Nanobody design against a Chloroflexota ferredoxin subunit

The target was the ferredoxin subunit of a non-heme iron oxygenase from Chloroflexota, or possibly one domain of it. The site was an exposed strand and its acidic surroundings, contacted by the nanobody's CDR2 and CDR3.

Target: MSDFRTIATTEQLPPGERIVVTVDENYIAVFNVGGTIYAIEDACTHDDGPLAEGMLIEDADNPKIECDRHGATFELKTGKPTFPAVVPIKRYPVRIEGNTIQIDVQSPY

Starting nanobody: QVQLQESGGGLVQAGGSLTLSCAVSGLTFSTYNMGWFRQAPGKEREFVAAIMWIGGRIYYTDSVKGRFTISRDNAKNTVFLQMNSLKPEDTAVYYCAAGKEVIYGSSGFRLLYGYWGQGTQVTVSS

Modelled complex:
Amino acid sequence: MSDFRTIATTEQLPPGERIVVTVDENYIAVFNVGGTIYAIEDACTHDDGPLAEGMLIEDADNPKIECDRHGATFELKTGKPTFPAVVPIKRYPVRIEGNTIQIDVQSPY
Amino acid sequence: QVQLQESGGGLVQAGGSLTLSCAVSGLTFSTYNMGWFRQAPGKEREFVAAIMWIGGRIYYTDSVKGRFTISRDNAKNTVFLQMNSLKPEDTAVYYCAAGKEVIYGSSGFRLLYGYWGQGTQVTVSS
Repeated sequence: MSDFRTIATTEQLPPGERIVVTVDENYIAVFNVGGTIYAIEDACTHDDGPLAEGMLIEDADNPKIECDRHGATFELKTGKPTFPAVVPIKRYPVRIEGNTIQIDVQSPY
Repeated sequence: QVQLQESGGGLVQAGGSLTLSCAVSGLTFSTYNMGWFRQAPGKEREFVAAIMWIGGRIYYTDSVKGRFTISRDNAKNTVFLQMNSLKPEDTAVYYCAAGKEVIYGSSGFRLLYGYWGQGTQVTVSS
């Protein structure tokens, strides 16, 4: 069963912005890239650094977040890493309902 | 009933130090995120520092980094703010706050499902 939970309003995350939310025991980085909302685990799989503190690489086709510790990047669409990271980052399903942004923290992919 | 009680405010000369304390009752302290906020006369309340319960992440607003230190003692249900190298612009009412969930980003730091103390005055004279 999916379990979508409201984590923010759209006013709290306009295009080009990012937030970090906690839901239960999870830190989740949420990015608005050109109107598309991505939700990922806020911990680099190489060194556990908070990914939301890194540089967003806003490639129109393939946005990525760069960990600010050792420069591993993660594709926001797929979670795919670059060296030195080898493990993909968890992503969470996102749903917009009215002016609410919702994620399903129980269904990482 | 939840209570948050700040103490340790007062008058101090610029360059001085103060330690604020916030005693918390009526909730399971070890599972709450704790924060300090401040409001100067004629200004909106602003974020100062936070300490998360999961993973112990600590956040500061830029103007206090390197001068202020937030800490917590779960055995005493108390959160602290050590304020060093105080400046007149640090003059404000300081509020302790507790929340189960947080949002933070470029637009600020916000506690969700939060409780607030009554505040303690800090005055820094030049």

All structures and outcomes here were computed, and no affinity was measured. Numbering is sequential along each chain, with no antibody scheme. Each variant was built on and compared with the best design so far, the parent. Swaps are always in the binder.

1. S107R and L112Y changed two CDR3 residues that had no steady target contact. Predicted association was disfavored relative to the parent. The variant had no reliable pose, so contacts could not explain the loss.

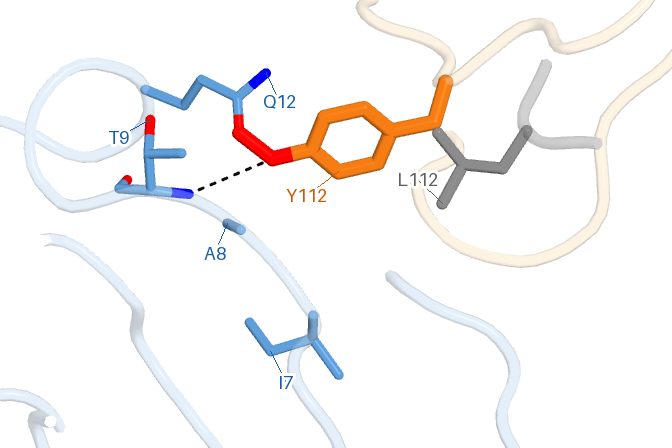
L112Y near target I7, A8 and Q12, with the old side chain gray, the new one orange and target residues blue. Throughout, dashed lines are the polar contacts of just the one model drawn; a bond that most other predictions lack is treated as absent in the text.

2. I54V shortened a CDR2 residue resting against target E25 and Y27, while V102T altered a CDR3 residue that lay against target T22 and bonded to it through the backbone. Predicted binding improved greatly, and this became the parent. V54 kept its contacts, including a backbone hydrogen bond to Y27. T102 traded packing for another hydrogen bond to T22, and binder M52 also reached T22. Threonine keeps valine's branched shape while offering a hydroxyl to a polar neighbor, which plausibly helped, though neither swap was isolated.

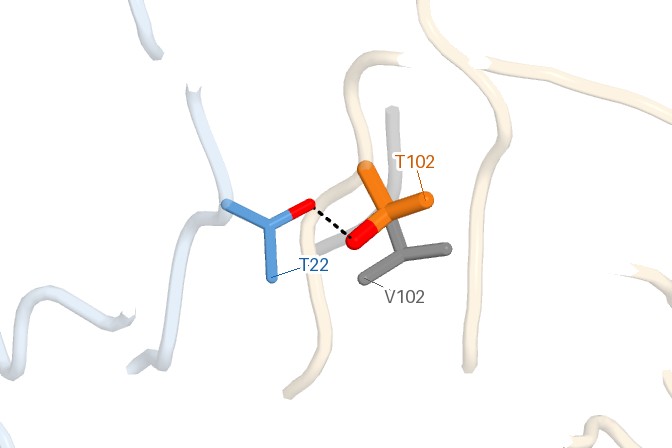
V102T beside target T22.

3. R57L replaced a CDR2 arginine that lay against target Y27 and P50 and held target D42 by a salt bridge and a hydrogen bond to its backbone. T102V removed the hydroxyl at target T22. Modelled association seemed to deteriorate sharply, leaving no dependable pose. Leucine and valine cannot supply those side-chain bonds, a likely cause.

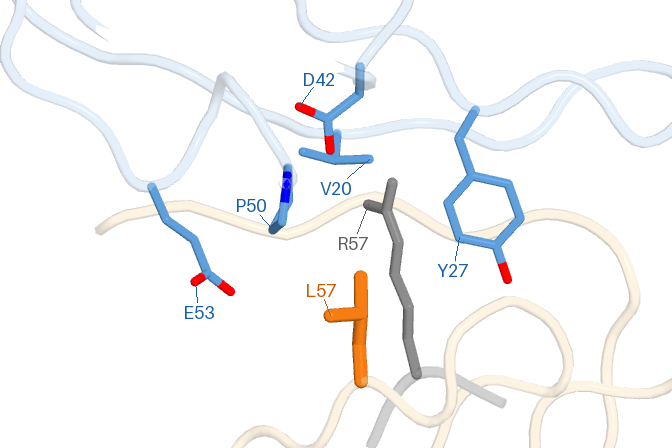
R57L near target Y27, D42 and P50.

4. R57E reversed the charge facing target D42, and T102Y put a ring where threonine bonded to target T22. The variant lost heavily on predicted affinity and could not be placed reliably. Charge repulsion and crowding at the strand were both plausible.

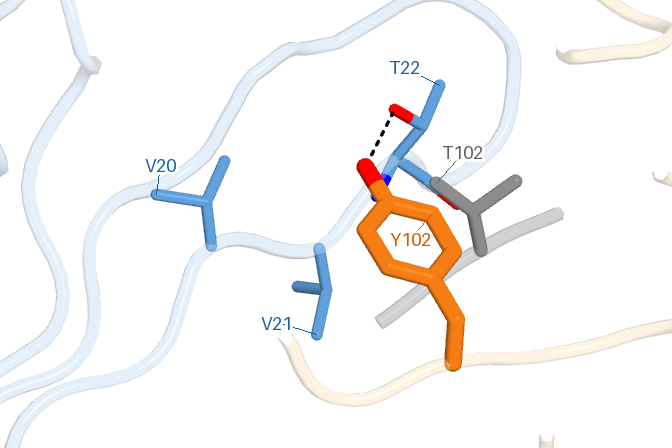
T102Y near target V20, V21 and T22.

5. E101T replaced a CDR3 glutamate that formed a salt bridge with target R5 and rested on target V23. L112W enlarged a residue grazing target I7. The prediction marked this pair as strongly affinity-lowering, with no trustworthy pose. The missing charge or the bulky indole could have been responsible.

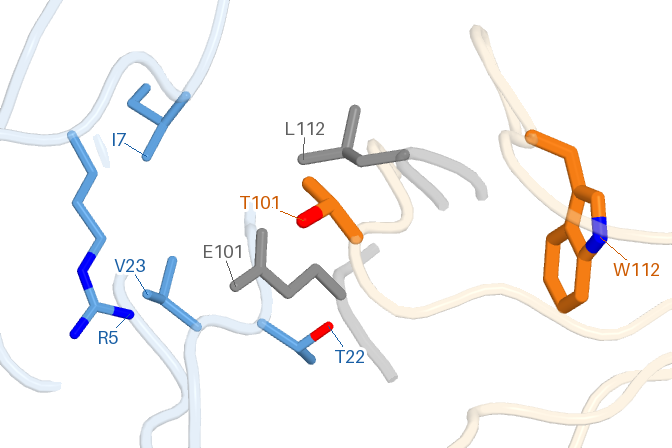
E101T and L112W near target R5, I7 and V23.

6. W53N removed a CDR2 ring lying against target E25, and R57M replaced the arginine paired with target D42. According to the prediction, the variant bound far worse than the parent, and its pose was uncertain. Methionine offers a long chain but no charge, so I suspect the missing salt bridge.

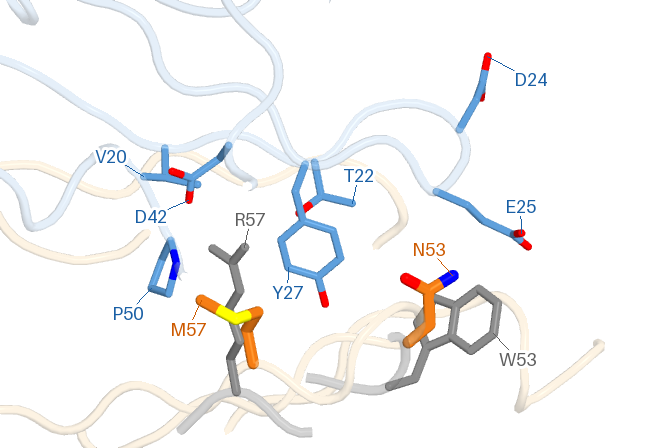
R57M and W53N near target E25, Y27 and D42.

7. W53S removed that same ring from target E25, while S107R lengthened a residue with no steady contact. Predicted association was favored over the parent, and both swaps were kept. S53 made no lasting contact, and R107 brushed target E11, Q12, P14 and E17. A positive charge may suit that acidic patch, and the tryptophan appeared dispensable. The gain came despite binder T102 losing one backbone bond to target T22. Since variant 1 also carried S107R, suspicion there shifted toward L112Y.

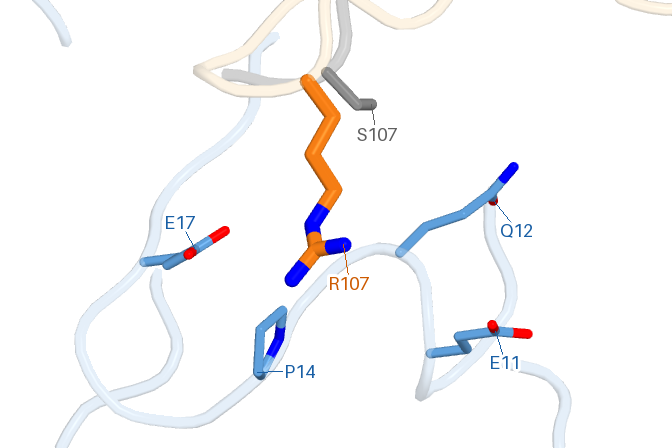
S107R near target E11, Q12, P14 and E17.

8. G105S added a side chain to a CDR3 glycine skimming target R18 and I19, and L112Y enlarged the leucine near target I7. Predicted binding deteriorated severely, without a credible pose. The loop may need glycine's flexibility, but the tyrosine could equally have been the problem.

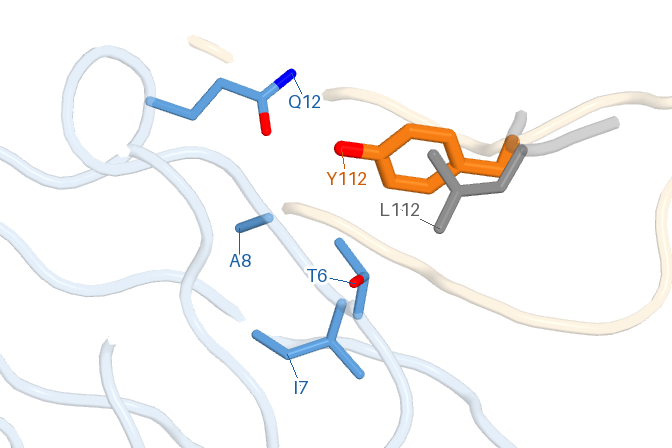
L112Y near target I7, A8 and Q12, with the variant laid onto the parent's pose.

9. F109L changed a CDR3 residue with no steady contact, again alongside L112Y near target I7. Modelled association seemed to fall steeply, and no pose was convincing. With so little direct contact at stake, a disturbed loop shape was one possibility.

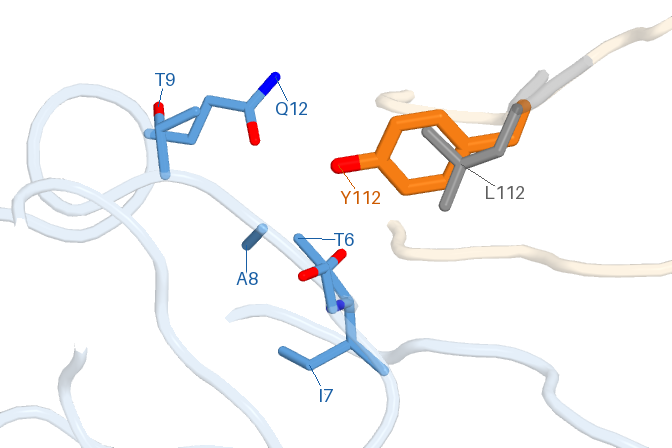
L112Y near target I7, T9 and Q12, overlaid on the parent's pose.

10. I58T changed a CDR2 residue without lasting target contact, paired with L112Y by target I7. The variant lost badly on predicted affinity and had no reliable placement. L112Y had now failed with several different partners, suggesting that an aromatic ring fitted poorly there, although it was never tested alone.

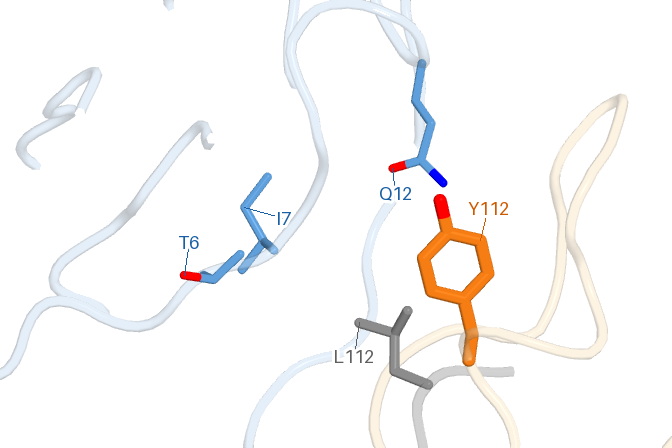
L112Y near target T6, I7 and Q12, superimposed on the parent's pose.

11. G105Y replaced the glycine beside target R18 and I19, and S106E replaced a serine hydrogen-bonded to target E17. The pair was computed to be strongly affinity-lowering, with an unresolved pose. The ring may have crowded the strand, and glutamate would be expected to repel E17.

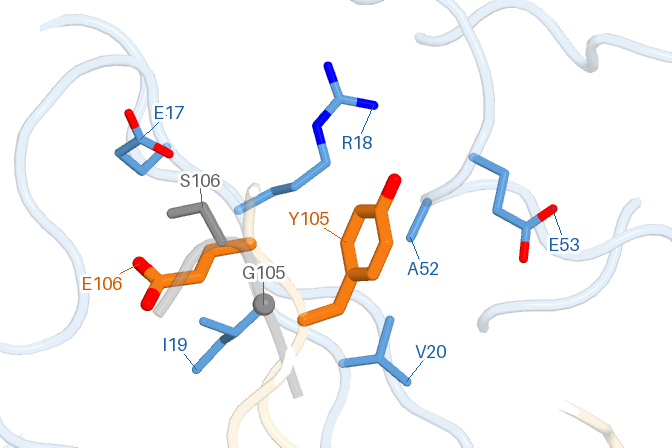
G105Y and S106E near target E17, R18 and I19.

12. K100Y replaced a CDR3 lysine lightly touching target T22, and R107Y replaced the arginine near target E11, Q12, P14 and E17. The variant was predicted to bind worse than the parent. Y100 grazed target T22 and D24, while Y107 settled against Q12. That packing perhaps failed to repay the loss of two positive charges beside an acidic surface.

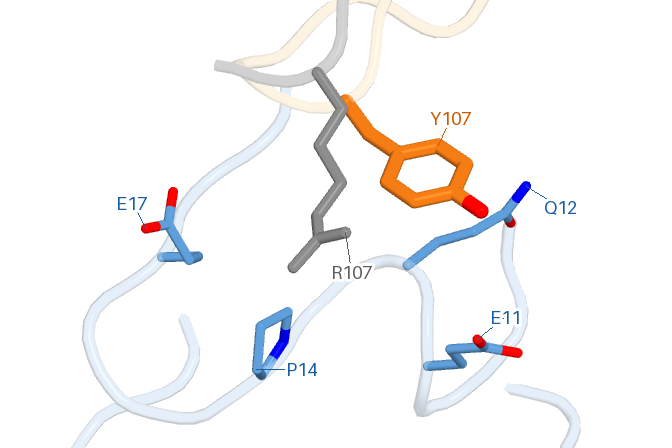
R107Y near target E11, Q12, P14 and E17.

13. R110I changed a CDR3 residue at the fringe of target Q12, and Y113D changed one with no steady contact. Predicted association was favored, making this the parent. I110 still only brushed Q12 and D113 made no lasting contact, so the contacts did not explain the gain.

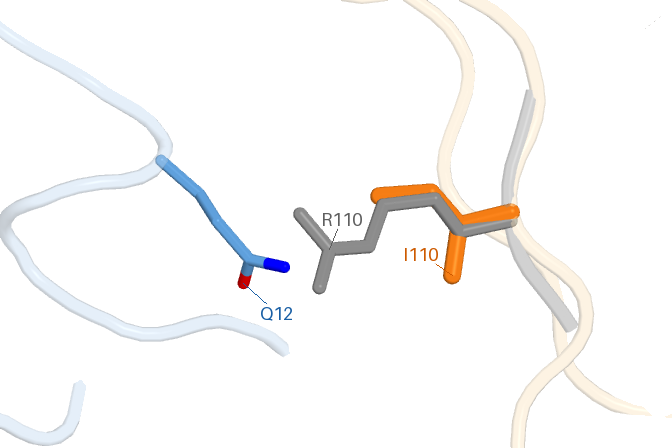
R110I beside target Q12.

14. R107Q replaced an arginine now hydrogen-bonded to the backbone of target E11, and I110V trimmed the residue near target Q12. Predicted binding remained comparable, and the parent stayed. Both contacts survived. Glutamine's amide supplied the same bond, suggesting that a donor at 107 mattered more than charge in this setting.

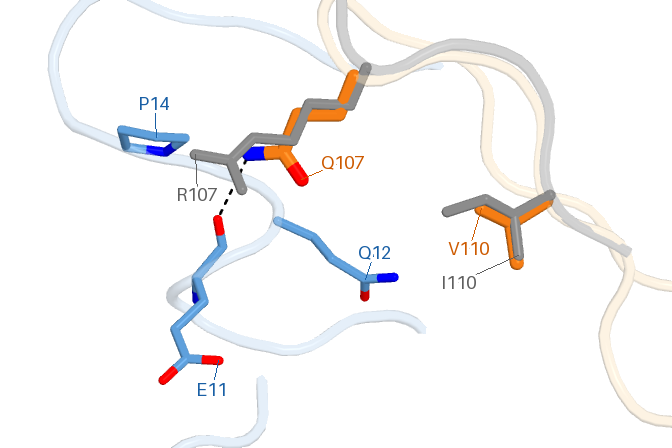
R107Q and I110V near target E11, Q12 and P14.

15. V54Y enlarged the valine against target E25 and Y27, while Y104I changed a CDR3 residue sharing a backbone hydrogen bond with target V20. Modelled association seemed to deteriorate. Y54 kept its Y27 contacts but lost E25, whereas I104 kept its bond and added packing with V20. Position 54 may prefer a compact side chain, though either swap could have contributed.

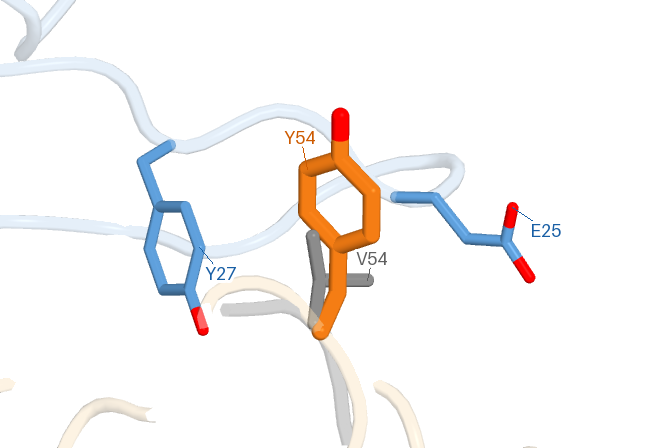
V54Y beside target E25 and Y27.

16. E101P replaced the glutamate that paired with target R5 and sat close to the like-charged target D24. I103D replaced an isoleucine nestled against target A8, I19 and V21. The variant lost by a wide margin on predicted affinity and had no dependable pose. Aspartate would be costly to bury in that hydrophobic patch, while proline cannot form the salt bridge and restricts the backbone.

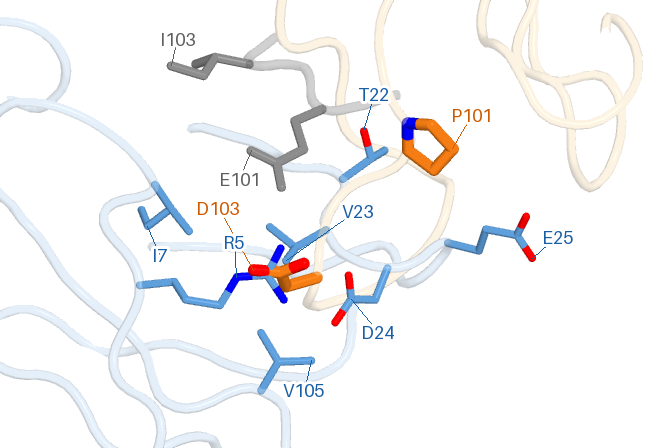
I103D and E101P, laid onto the parent's pose, near target R5, I7, T22, V23 and D24.

17. G105V added bulk beside target R18 and I19, and S106K replaced the serine bonded to target E17. The prediction classed the pair as strongly affinity-lowering. V105 leaned on I19, but K106 found no steady partner despite its complementary charge, and binder I103 lost target A8. The larger residues probably shifted the loop.

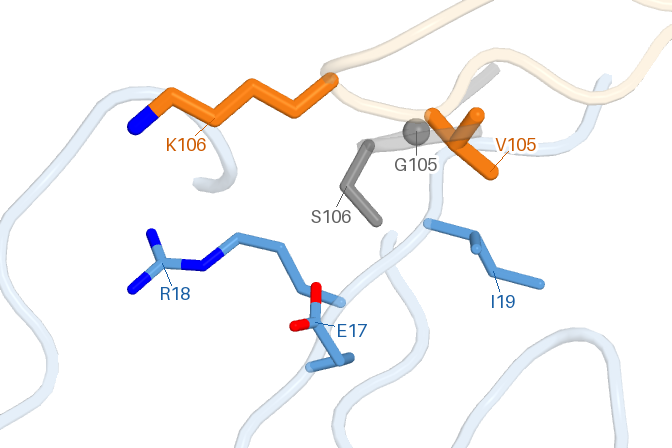
G105V and S106K near target E17, R18 and I19.

18. R57L removed the arginine at target Y27, P50 and D42, and Y104L changed the residue backbone-bonded to target V20. The variant was predicted to bind far worse, with no reliable pose. Leucine could in principle keep that backbone bond, so losing the arginine was the likelier cause, consistent with every other swap at 57.

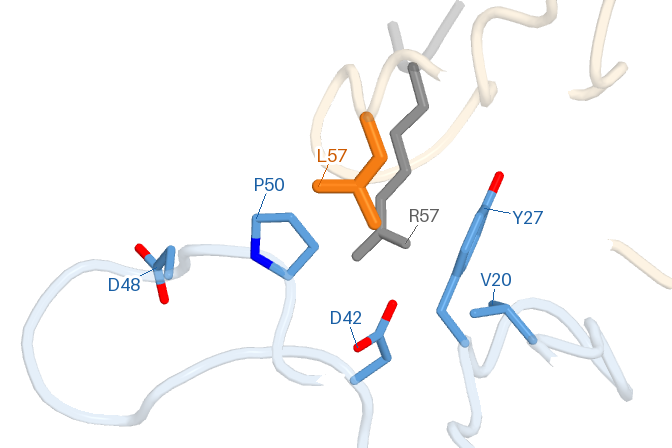
R57L near target Y27, D42 and P50.

The best design was variant 13, carrying W53S, I54V, V102T, S107R, R110I and Y113D. It had a confidently modelled interface and was predicted to bind far better than the start.

Final nanobody: QVQLQESGGGLVQAGGSLTLSCAVSGLTFSTYNMGWFRQAPGKEREFVAAIMSVGGRIYYTDSVKGRFTISRDNAKNTVFLQMNSLKPEDTAVYYCAAGKETIYGSRGFILLDGYWGQGTQVTVSS

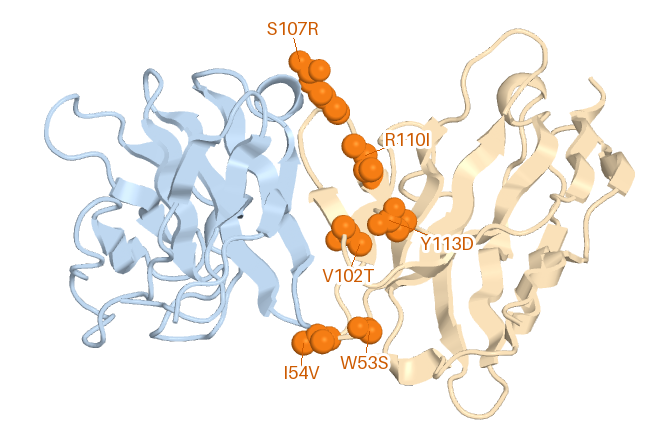
The final complex, with the target pale blue, the binder pale orange and side chains that differ from the start as orange spheres.

For this target, the predictions favored a CDR3 that paired its backbone with target V20 and T22 through binder positions 104 and 102. Along that stretch they favored threonine at 102, a hydrophobic side chain at 103 for target A8, I19 and V21, glycine at 105 and serine at 106 for target E17. Glutamate at 101 complemented target R5, and either arginine or glutamine at 107 could bond to the backbone of target E11. In CDR2 they favored arginine at 57 for target D42, with M52 and a compact residue at 54 against target Y27.

They disfavored variants that replaced binder R57 or E101, buried a charge at 103, enlarged 105 and 106, or put an aromatic ring at 112. Because all swaps came in pairs, these single-position preferences remain inferences.